Designing a minibinder against a thioredoxin-like protein from Tenacibaculum

Target sequence: MNKSKNHYLGVREYIWILFCFTFLIGCSKRNETDFSKKALQDILVTKAGDSIKVEDVFALNTDKKLVFNIWASWCKDCLNSIPKNNTLMREYSDFHYINISIDKNYMEWSKALHKYDVFGDHYYLPSGWDGDFSEFLQLDWIPRYLIVNEDKTIEVFDCTRLKENVLDNTLKN

Starting binder, 63 residues: NKLPAGMRSSEDLEEARFYLDLFRGLYAVFKRKGDPLSRKKVRQAEAEIREYEFIVPALKALQ

Predicted complex (target, then binder):
Amino acid sequence: MNKSKNHYLGVREYIWILFCFTFLIGCSKRNETDFSKKALQDILVTKAGDSIKVEDVFALNTDKKLVFNIWASWCKDCLNSIPKNNTLMREYSDFHYINISIDKNYMEWSKALHKYDVFGDHYYLPSGWDGDFSEFLQLDWIPRYLIVNEDKTIEVFDCTRLKENVLDNTLKN
Amino acid sequence: NKLPAGMRSSEDLEEARFYLDLFRGLYAVFKRKGDPLSRKKVRQAEAEIREYEFIVPALKALQ
Repeated sequence: MNKSKNHYLGVREYIWILFCFTFLIGCSKRNETDFSKKALQDILVTKAGDSIKVEDVFALNTDKKLVFNIWASWCKDCLNSIPKNNTLMREYSDFHYINISIDKNYMEWSKALHKYDVFGDHYYLPSGWDGDFSEFLQLDWIPRYLIVNEDKTIEVFDCTRLKENVLDNTLKN
Repeated sequence: NKLPAGMRSSEDLEEARFYLDLFRGLYAVFKRKGDPLSRKKVRQAEAEIREYEFIVPALKALQ
């Protein structure tokens, strides 16, 4: 069983493993370190109704790492996370917390901000799932978290659950 | 009397009144801005206002 014949079968398995590895590398964009220009130019709307660019959020918040929370008021997992997230975010005050909603429209988002106590700063993303920001993130699930360094480099690209160990690890860097 | 189909029956009267006032306020904000993106939000606010102008008296009648 463990002779030269098994050695030749190992070569076939090695080729298959290389194929799978190449496929994963060529197909995935799940770990980006720099925002694309298109993502930075996407439009956010403030609570006052003003349109700004995603890049303007970074210009306004230069002194701490940013934690993005991409959510919507129709998302049960997002809503169920609010109490734990609020507790964690108040404990970890060395971050700026940026909530970006992909709600159906501005009116549903405004209603949601009254109904739910979500800690942090708030923006609405009119382009929703299909805009340049969401396309860059390869957004296919919410809640979605990102952690972005002061220099706009992405420290955590793809996270679906905000936890103490994730925040602790990013502060060490 | 039952609420019409499509009504947000899970909301109580106090909530419905608050949302009507919220959308009337947002209508005024976006109407004043006047740019193309704000005109879309005006139409969205108008739709919500029409819905709640129906919902509020319907909920009041159920009290």

The site centers on a target helix bearing Tyr106, Met107, Glu108, Ser110, Lys111 and His114. Nearby are strand residues including Val45, Gly49, Asp50 and Tyr124, and loop residues including Asn105 and Pro126. The binder meets this surface with two helices.

All structures and binding changes here are computed predictions, not laboratory measurements. Each round mutates the working design, the best so far, and is compared with it.

Round 1 puts phenylalanine in place of Tyr19, a residue of the binder's first helix that rests against target Lys111 and His114. Predicted binding is essentially unchanged, so the working design stays. The new ring keeps both contacts and adds target Lys115, but binder Arg8, Glu11 and Tyr52 all part from Lys111. Gains and losses may cancel.

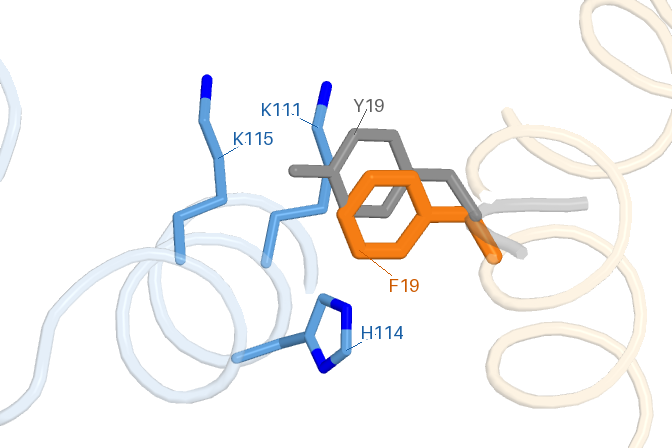
Phenylalanine in place of Tyr19 near target Lys111, His114 and Lys115, with the old side chain gray, the new one orange and target residues blue. Throughout, dashed lines are the polar contacts of just the one model drawn; a bond that most other predictions lack is treated as absent in the text.

Round 2 tries tyrosine in place of Arg8, a binder loop residue close to the like charge of target Lys111. Predicted binding is reduced, and the variant is dropped. Removing a repulsion might seem helpful, but the binder has no reliable placement from which to read an explanation.

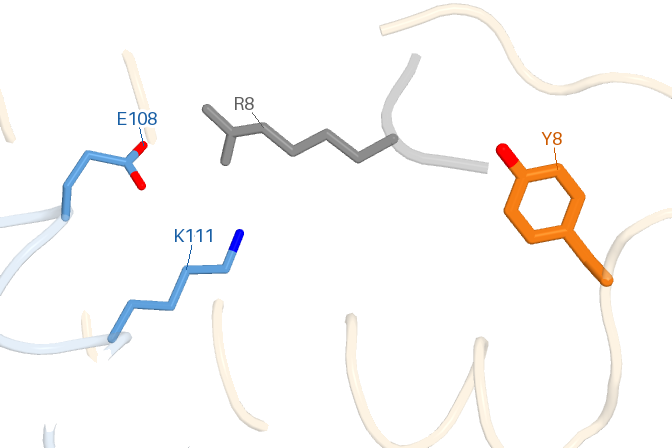
Tyrosine in place of Arg8, overlaid on the earlier pose near target Glu108 and Lys111.

Round 3 combines glutamate in place of Leu22, which touches target Ser110, with histidine in place of Gln44, a second-helix residue touching target Asn105. The pair is predicted to destabilize the complex and is set aside. The pose is uncertain. Burying a charge at position 22 could be costly, though either mutation may be responsible.

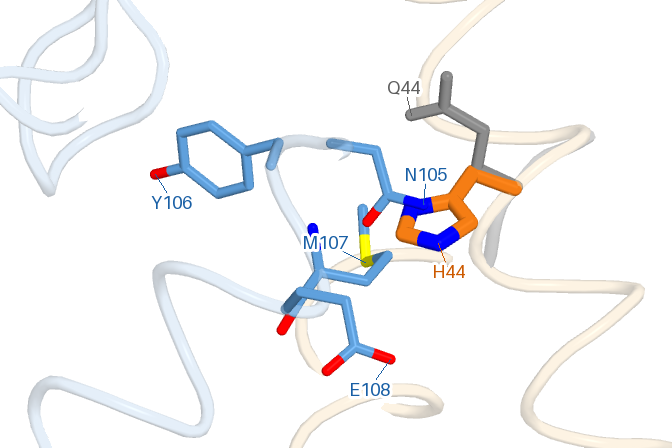
Histidine in place of Gln44, overlaid on the earlier pose near target Asn105, Tyr106, Met107 and Glu108.

In round 4, isoleucine stands in place of Ala45, whose methyl group on the binder's second helix meets target Met107. Predicted binding is reduced, and alanine stays. No dependable pose emerges. With several binder side chains already around Met107, there is probably little room for a larger one.

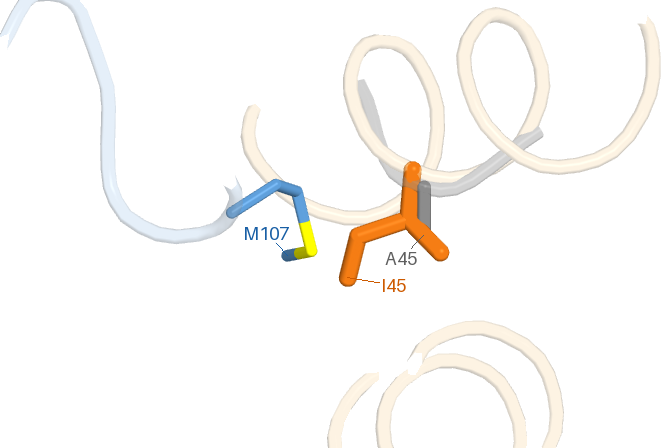
Isoleucine in place of Ala45, overlaid on the earlier pose beside target Met107.

Round 5 alters the first helix, with methionine in place of Phe18 and tyrosine in place of Phe30. Phe18 lies against target His114, and Phe30 against target Gly49, Tyr106 and Met107. Predicted binding is reduced, and neither is kept. The binder's position is unclear; losing a ring beside His114 or adding a hydroxyl to a nonpolar contact could each contribute.

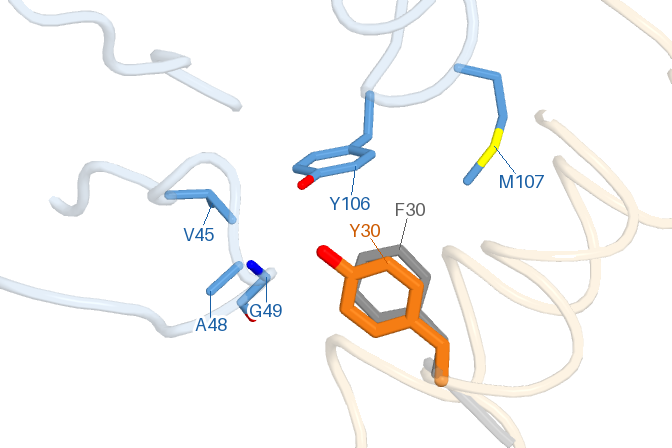
Tyrosine in place of Phe30, overlaid on the earlier pose among target Val45, Ala48, Gly49, Tyr106 and Met107.

Round 6 introduces glutamate in place of Gln44, the binder's contact with target Asn105. This is predicted to stabilize the complex, and the variant becomes the working design. Glu44 touches the same asparagine, so the contacts do not explain the gain. One possibility is that its negative charge suits the start of the target helix, where backbone NH groups are exposed.

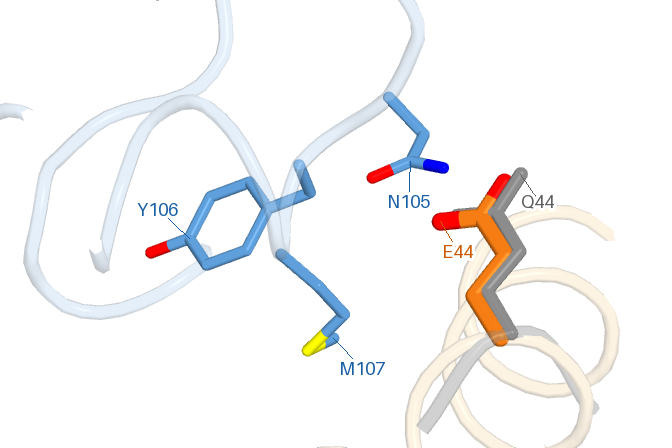
Glutamate in place of Gln44 near target Asn105, Tyr106 and Met107.

Round 7 pairs alanine in place of Phe23 with arginine in place of Ala45. Both original residues touch target Met107, and Phe23 also meets target Lys111. Predicted binding is reduced, and the pair is discarded. The binder adopts another pose, in which neither new residue holds a steady contact. Removing a ring while adding a long, charged side chain plausibly spoils the fit around Met107.

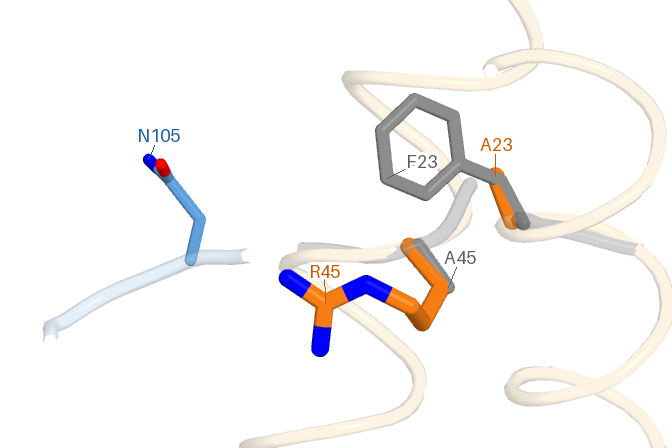
Alanine in place of Phe23 and arginine in place of Ala45, with the old binder overlaid on the new pose and target Asn105 drawn.

Round 8 places valine at the position of Phe30, which spans target Gly49, Tyr106 and Met107, and methionine in place of Leu37, a second-helix residue grazing target Ser51. Predicted binding is greatly reduced, so the working design stands. The pose is unresolved. Valine probably cannot fill the ring's space, although the methionine's share is unknown.

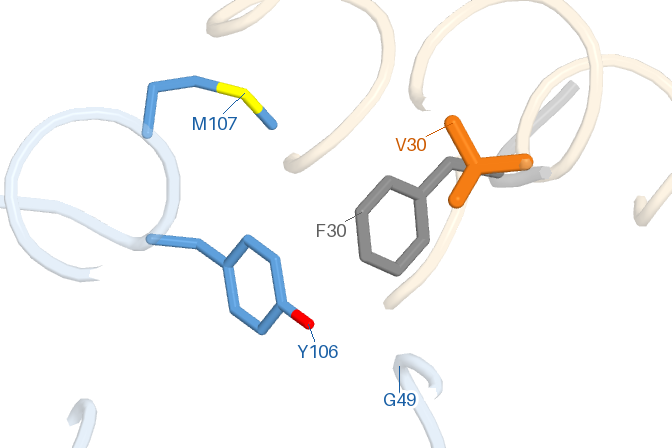
Valine in place of Phe30, overlaid on the earlier pose near target Gly49, Tyr106 and Met107.

Round 9 returns to phenylalanine in place of Tyr19, which now touches only target Lys111, and adds glutamate in place of Lys60, a second-helix residue without steady target contact. Predicted binding is improved, and both mutations are carried forward. Phe19 reaches Lys111 and His114, while Glu60 stays off the interface. Binder Glu48 forms a salt bridge with Lys111 as Arg8, Glu11 and Tyr52 leave it. That bridge may help, but Phe19 alone was neutral earlier, so the gain may depend on Glu60 or Glu44.

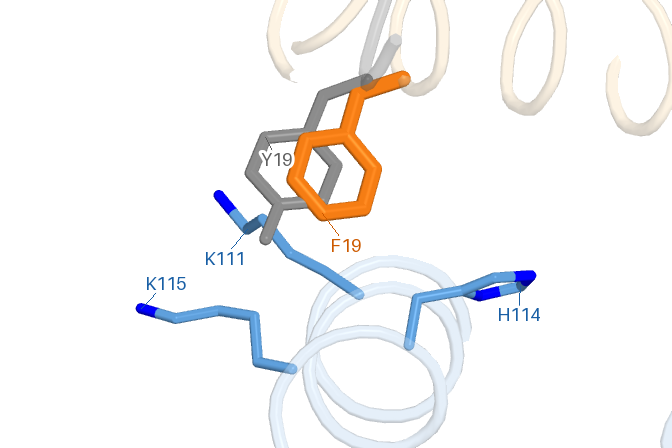
Phenylalanine in place of Tyr19 near target Lys111, His114 and Lys115.

Round 10 restores tyrosine in place of Phe19, against target Lys111 and His114, and glutamine in place of Glu44, against target Asn105. The double reversal is predicted to destabilize the complex and is not adopted. Both residues keep their partners, but the bridge from binder Glu48 to Lys111 disappears. Glu60 is still present, so it apparently cannot sustain the gains alone.

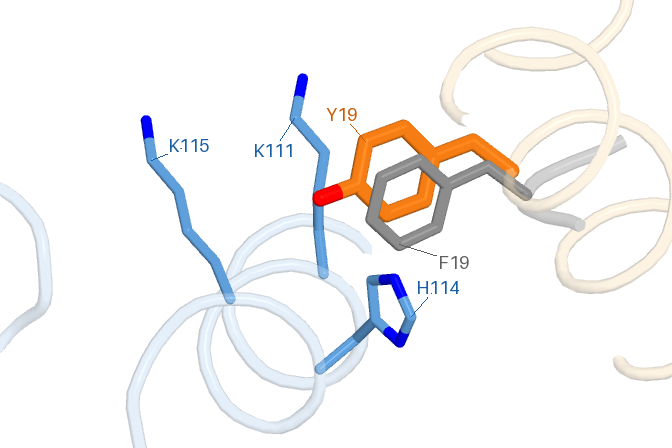
Tyrosine in place of Phe19 near target Lys111, His114 and Lys115.

Round 11 tests lysine in place of Ser10, a first-helix position with no lasting target contact. Predicted binding is about the same, and serine remains. The lysine finds no partner either, which likely explains the indifference.

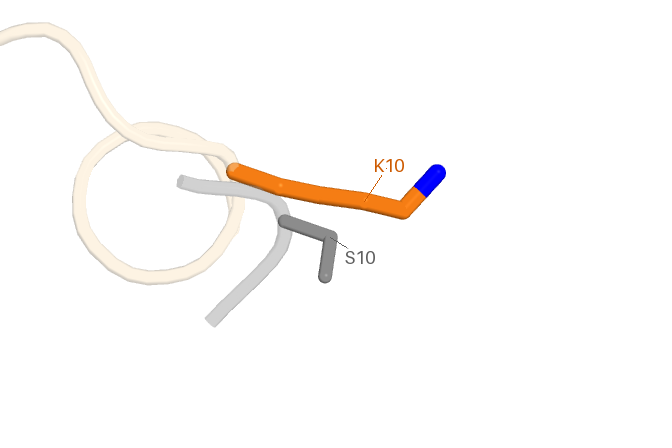
Lysine in place of Ser10, with no target residue near enough to draw.

Round 12 brings leucine in place of Phe30, beside target Gly49, Tyr106 and Met107, and arginine in place of Glu44, beside target Asn105. Predicted binding is sharply reduced, and both are rejected. The binder cannot be placed with confidence. The smaller leucine may leave a gap, and arginine reverses a charge that appeared useful in round 6.

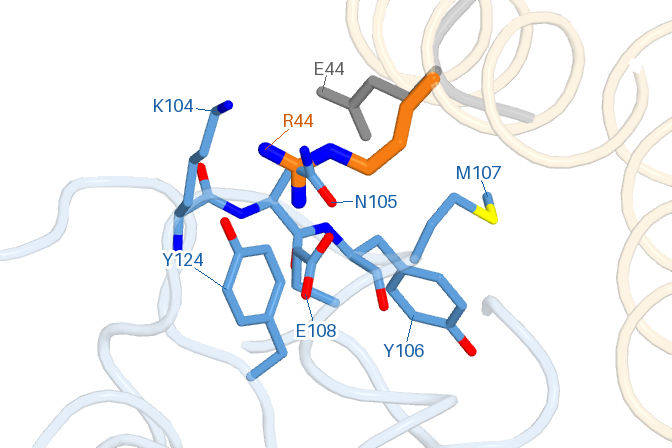
Arginine in place of Glu44, overlaid on the earlier pose near target Lys104, Asn105, Tyr106, Met107, Glu108 and Tyr124.

Round 13 has methionine in place of Phe18, next to target His114, and leucine in place of Phe23, next to target Met107 and Lys111. This is predicted to destabilize the complex severely, leaving the working design as it is. No trustworthy pose results. Both replacements are hydrophobic, which suggests that ring shape matters at one or both positions.

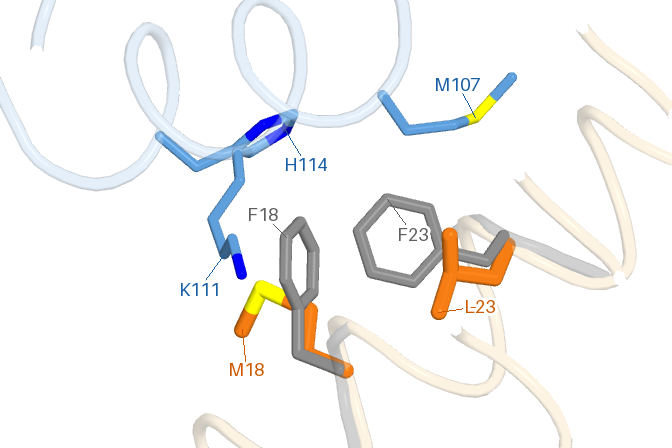
Methionine in place of Phe18 and leucine in place of Phe23, overlaid on the earlier pose near target Met107, Lys111 and His114.

Round 14 uses aspartate in place of Lys33, the first helix's salt-bridge partner for target Asp50, and valine in place of Ala45, against target Met107. Predicted binding is reduced, and the variant is dropped. Asp33 makes no steady contact, and binder Arg32 takes over the bridge. Binder Val29 and Leu37 pick up target Gly49 and Pro126. The new valine still touches Met107, but binder Leu26 loses Met107 and Lys41 loses target Tyr106. Charge repulsion, crowding or both may be shifting the helices.

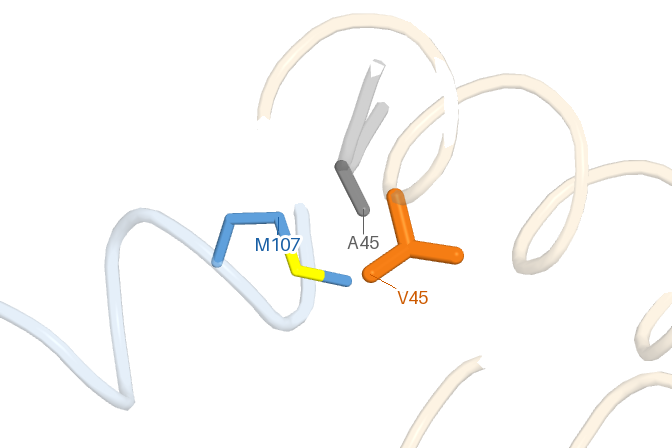
Valine in place of Ala45 beside target Met107.

Round 15 sets asparagine in place of Phe18, against target His114, and methionine in place of Glu48. That second-helix glutamate touches target Met107 and bridges to Lys111, despite lying near the like charge of Glu108. Predicted binding is much reduced, and neither is retained. The pose is uncertain, but giving up a ring and a salt bridge probably outweighs any relief from repulsion.

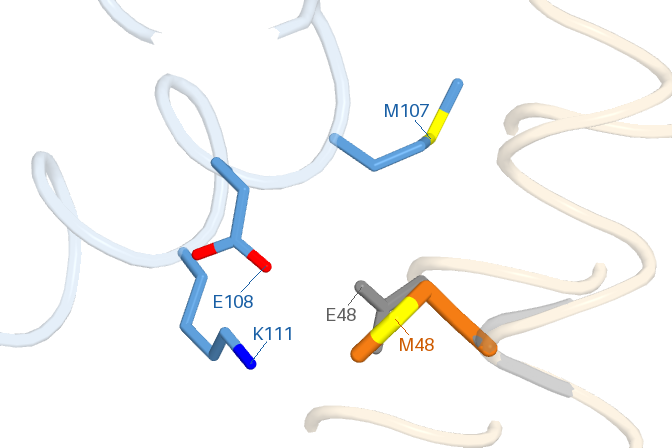
Methionine in place of Glu48, overlaid on the earlier pose near target Met107, Glu108 and Lys111.

Round 16 combines tyrosine in place of Phe18, against target His114, with histidine in place of Lys41, a second-helix residue touching target Val45 and Tyr106. Predicted binding is greatly improved, and this becomes the working design. Tyr18 keeps His114, and His41 touches Tyr106. Binder Phe30 now reaches target Val45, Leu37 meets target Pro126, and Glu44 hydrogen-bonds to the backbone of Tyr106. The binder seems to seat more closely, though neither mutation can be credited alone.

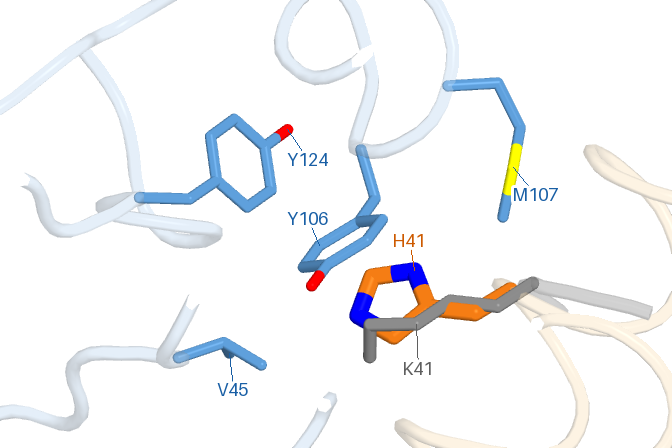
Histidine in place of Lys41 near target Val45, Tyr106, Met107 and Tyr124.

Round 17 tries glutamine in place of Asn1, at the binder's terminus, and isoleucine in place of Glu14, in its first helix. Neither original holds a steady target contact. Predicted binding is essentially unchanged, and the pair is not kept. The replacements also stay clear of the target, presumably leaving the interface undisturbed.

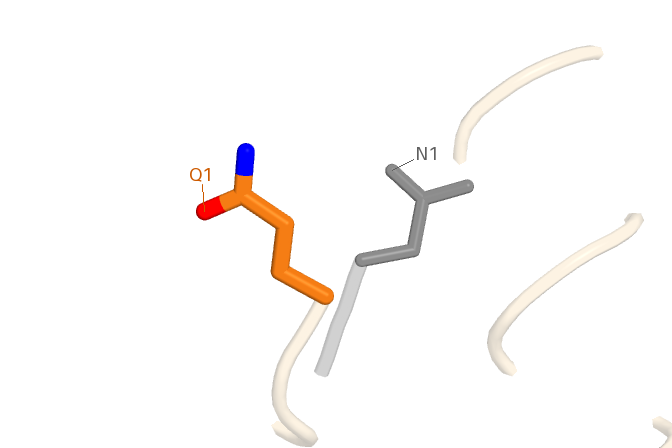
Glutamine in place of Asn1, with no target residue near enough to draw.

Round 18 puts glycine in place of Lys40, which brushes target Asn105, and methionine in place of His41, against target Tyr106. Predicted binding holds about level, so the working design stays. Gly40 has no steady contact, while Met41 reaches target Val45, Tyr106 and Tyr124. Binder Lys33 trades its Asp50 bridge for hydrogen bonds to target Ser51 and the Gly49 backbone. Position 41 evidently tolerates methionine, whose wider reach may be offset by glycine's poor fit in a helix.

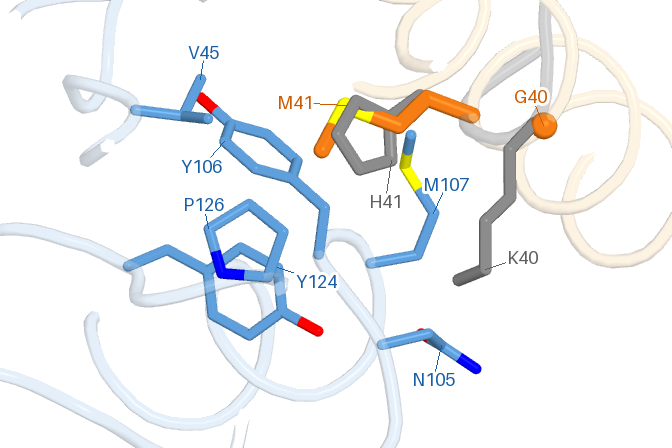
Methionine in place of His41 and glycine in place of Lys40 near target Val45, Asn105, Tyr106, Met107, Tyr124 and Pro126.

Round 19 introduces tryptophan in place of Phe23, against target Met107 and Lys111. The mutation is predicted to destabilize the complex greatly and is rejected. Trp23 keeps both partners and adds target Ser110, but binder Leu26 loses Met107 and Phe30 loses target Val45. The larger ring probably props its neighbors away from the surface.

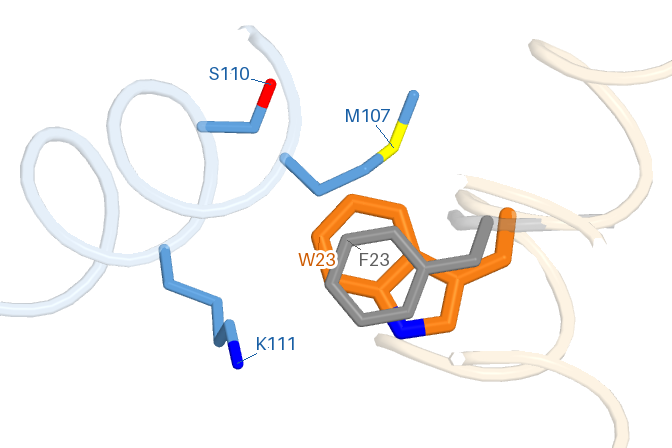
Tryptophan in place of Phe23 near target Met107, Ser110 and Lys111.

The best design overall is that of round 16, carrying Tyr18, Phe19, His41, Glu44 and Glu60. Its modelled interface is confident, and its predicted binding is greatly improved over the start.

Final sequence: NKLPAGMRSSEDLEEARYFLDLFRGLYAVFKRKGDPLSRKHVREAEAEIREYEFIVPALEALQ

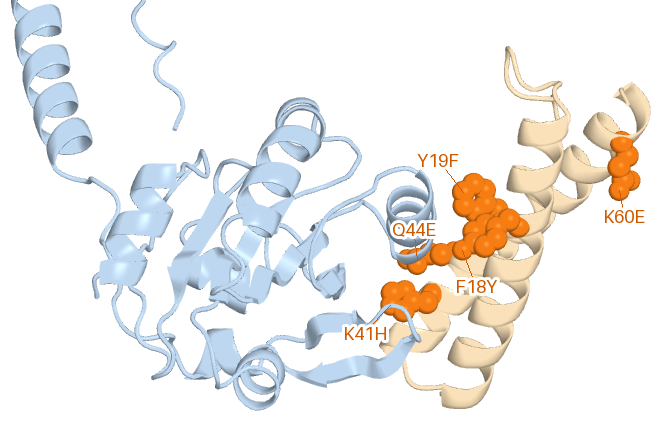
The whole final complex, with the target pale blue, the binder pale orange and side chains that differ from the start as orange spheres.

For this target, the predictions favor a closely fitted nonpolar center around Met107 and Tyr106, supplied by binder Phe23, Leu26, Phe30 and a small Ala45. They favor aromatic rings at binder positions 18 and 19 against target His114, and histidine or methionine at 41 against Tyr106. Around this center, the preferred design has Glu44 at the start of the target helix, Glu48 paired with target Lys111, and Lys33 near target Asp50.

The predictions disfavor enlarging binder positions 23 or 45 and putting tyrosine at 8. Variants that replace Phe30, remove the ring at 18 or 23, or reverse the charge at 33 or 44 also fare worse, though that evidence comes from paired mutations. A side chain that touches more of the target is no gain in itself, since it may cost its neighbors their fit.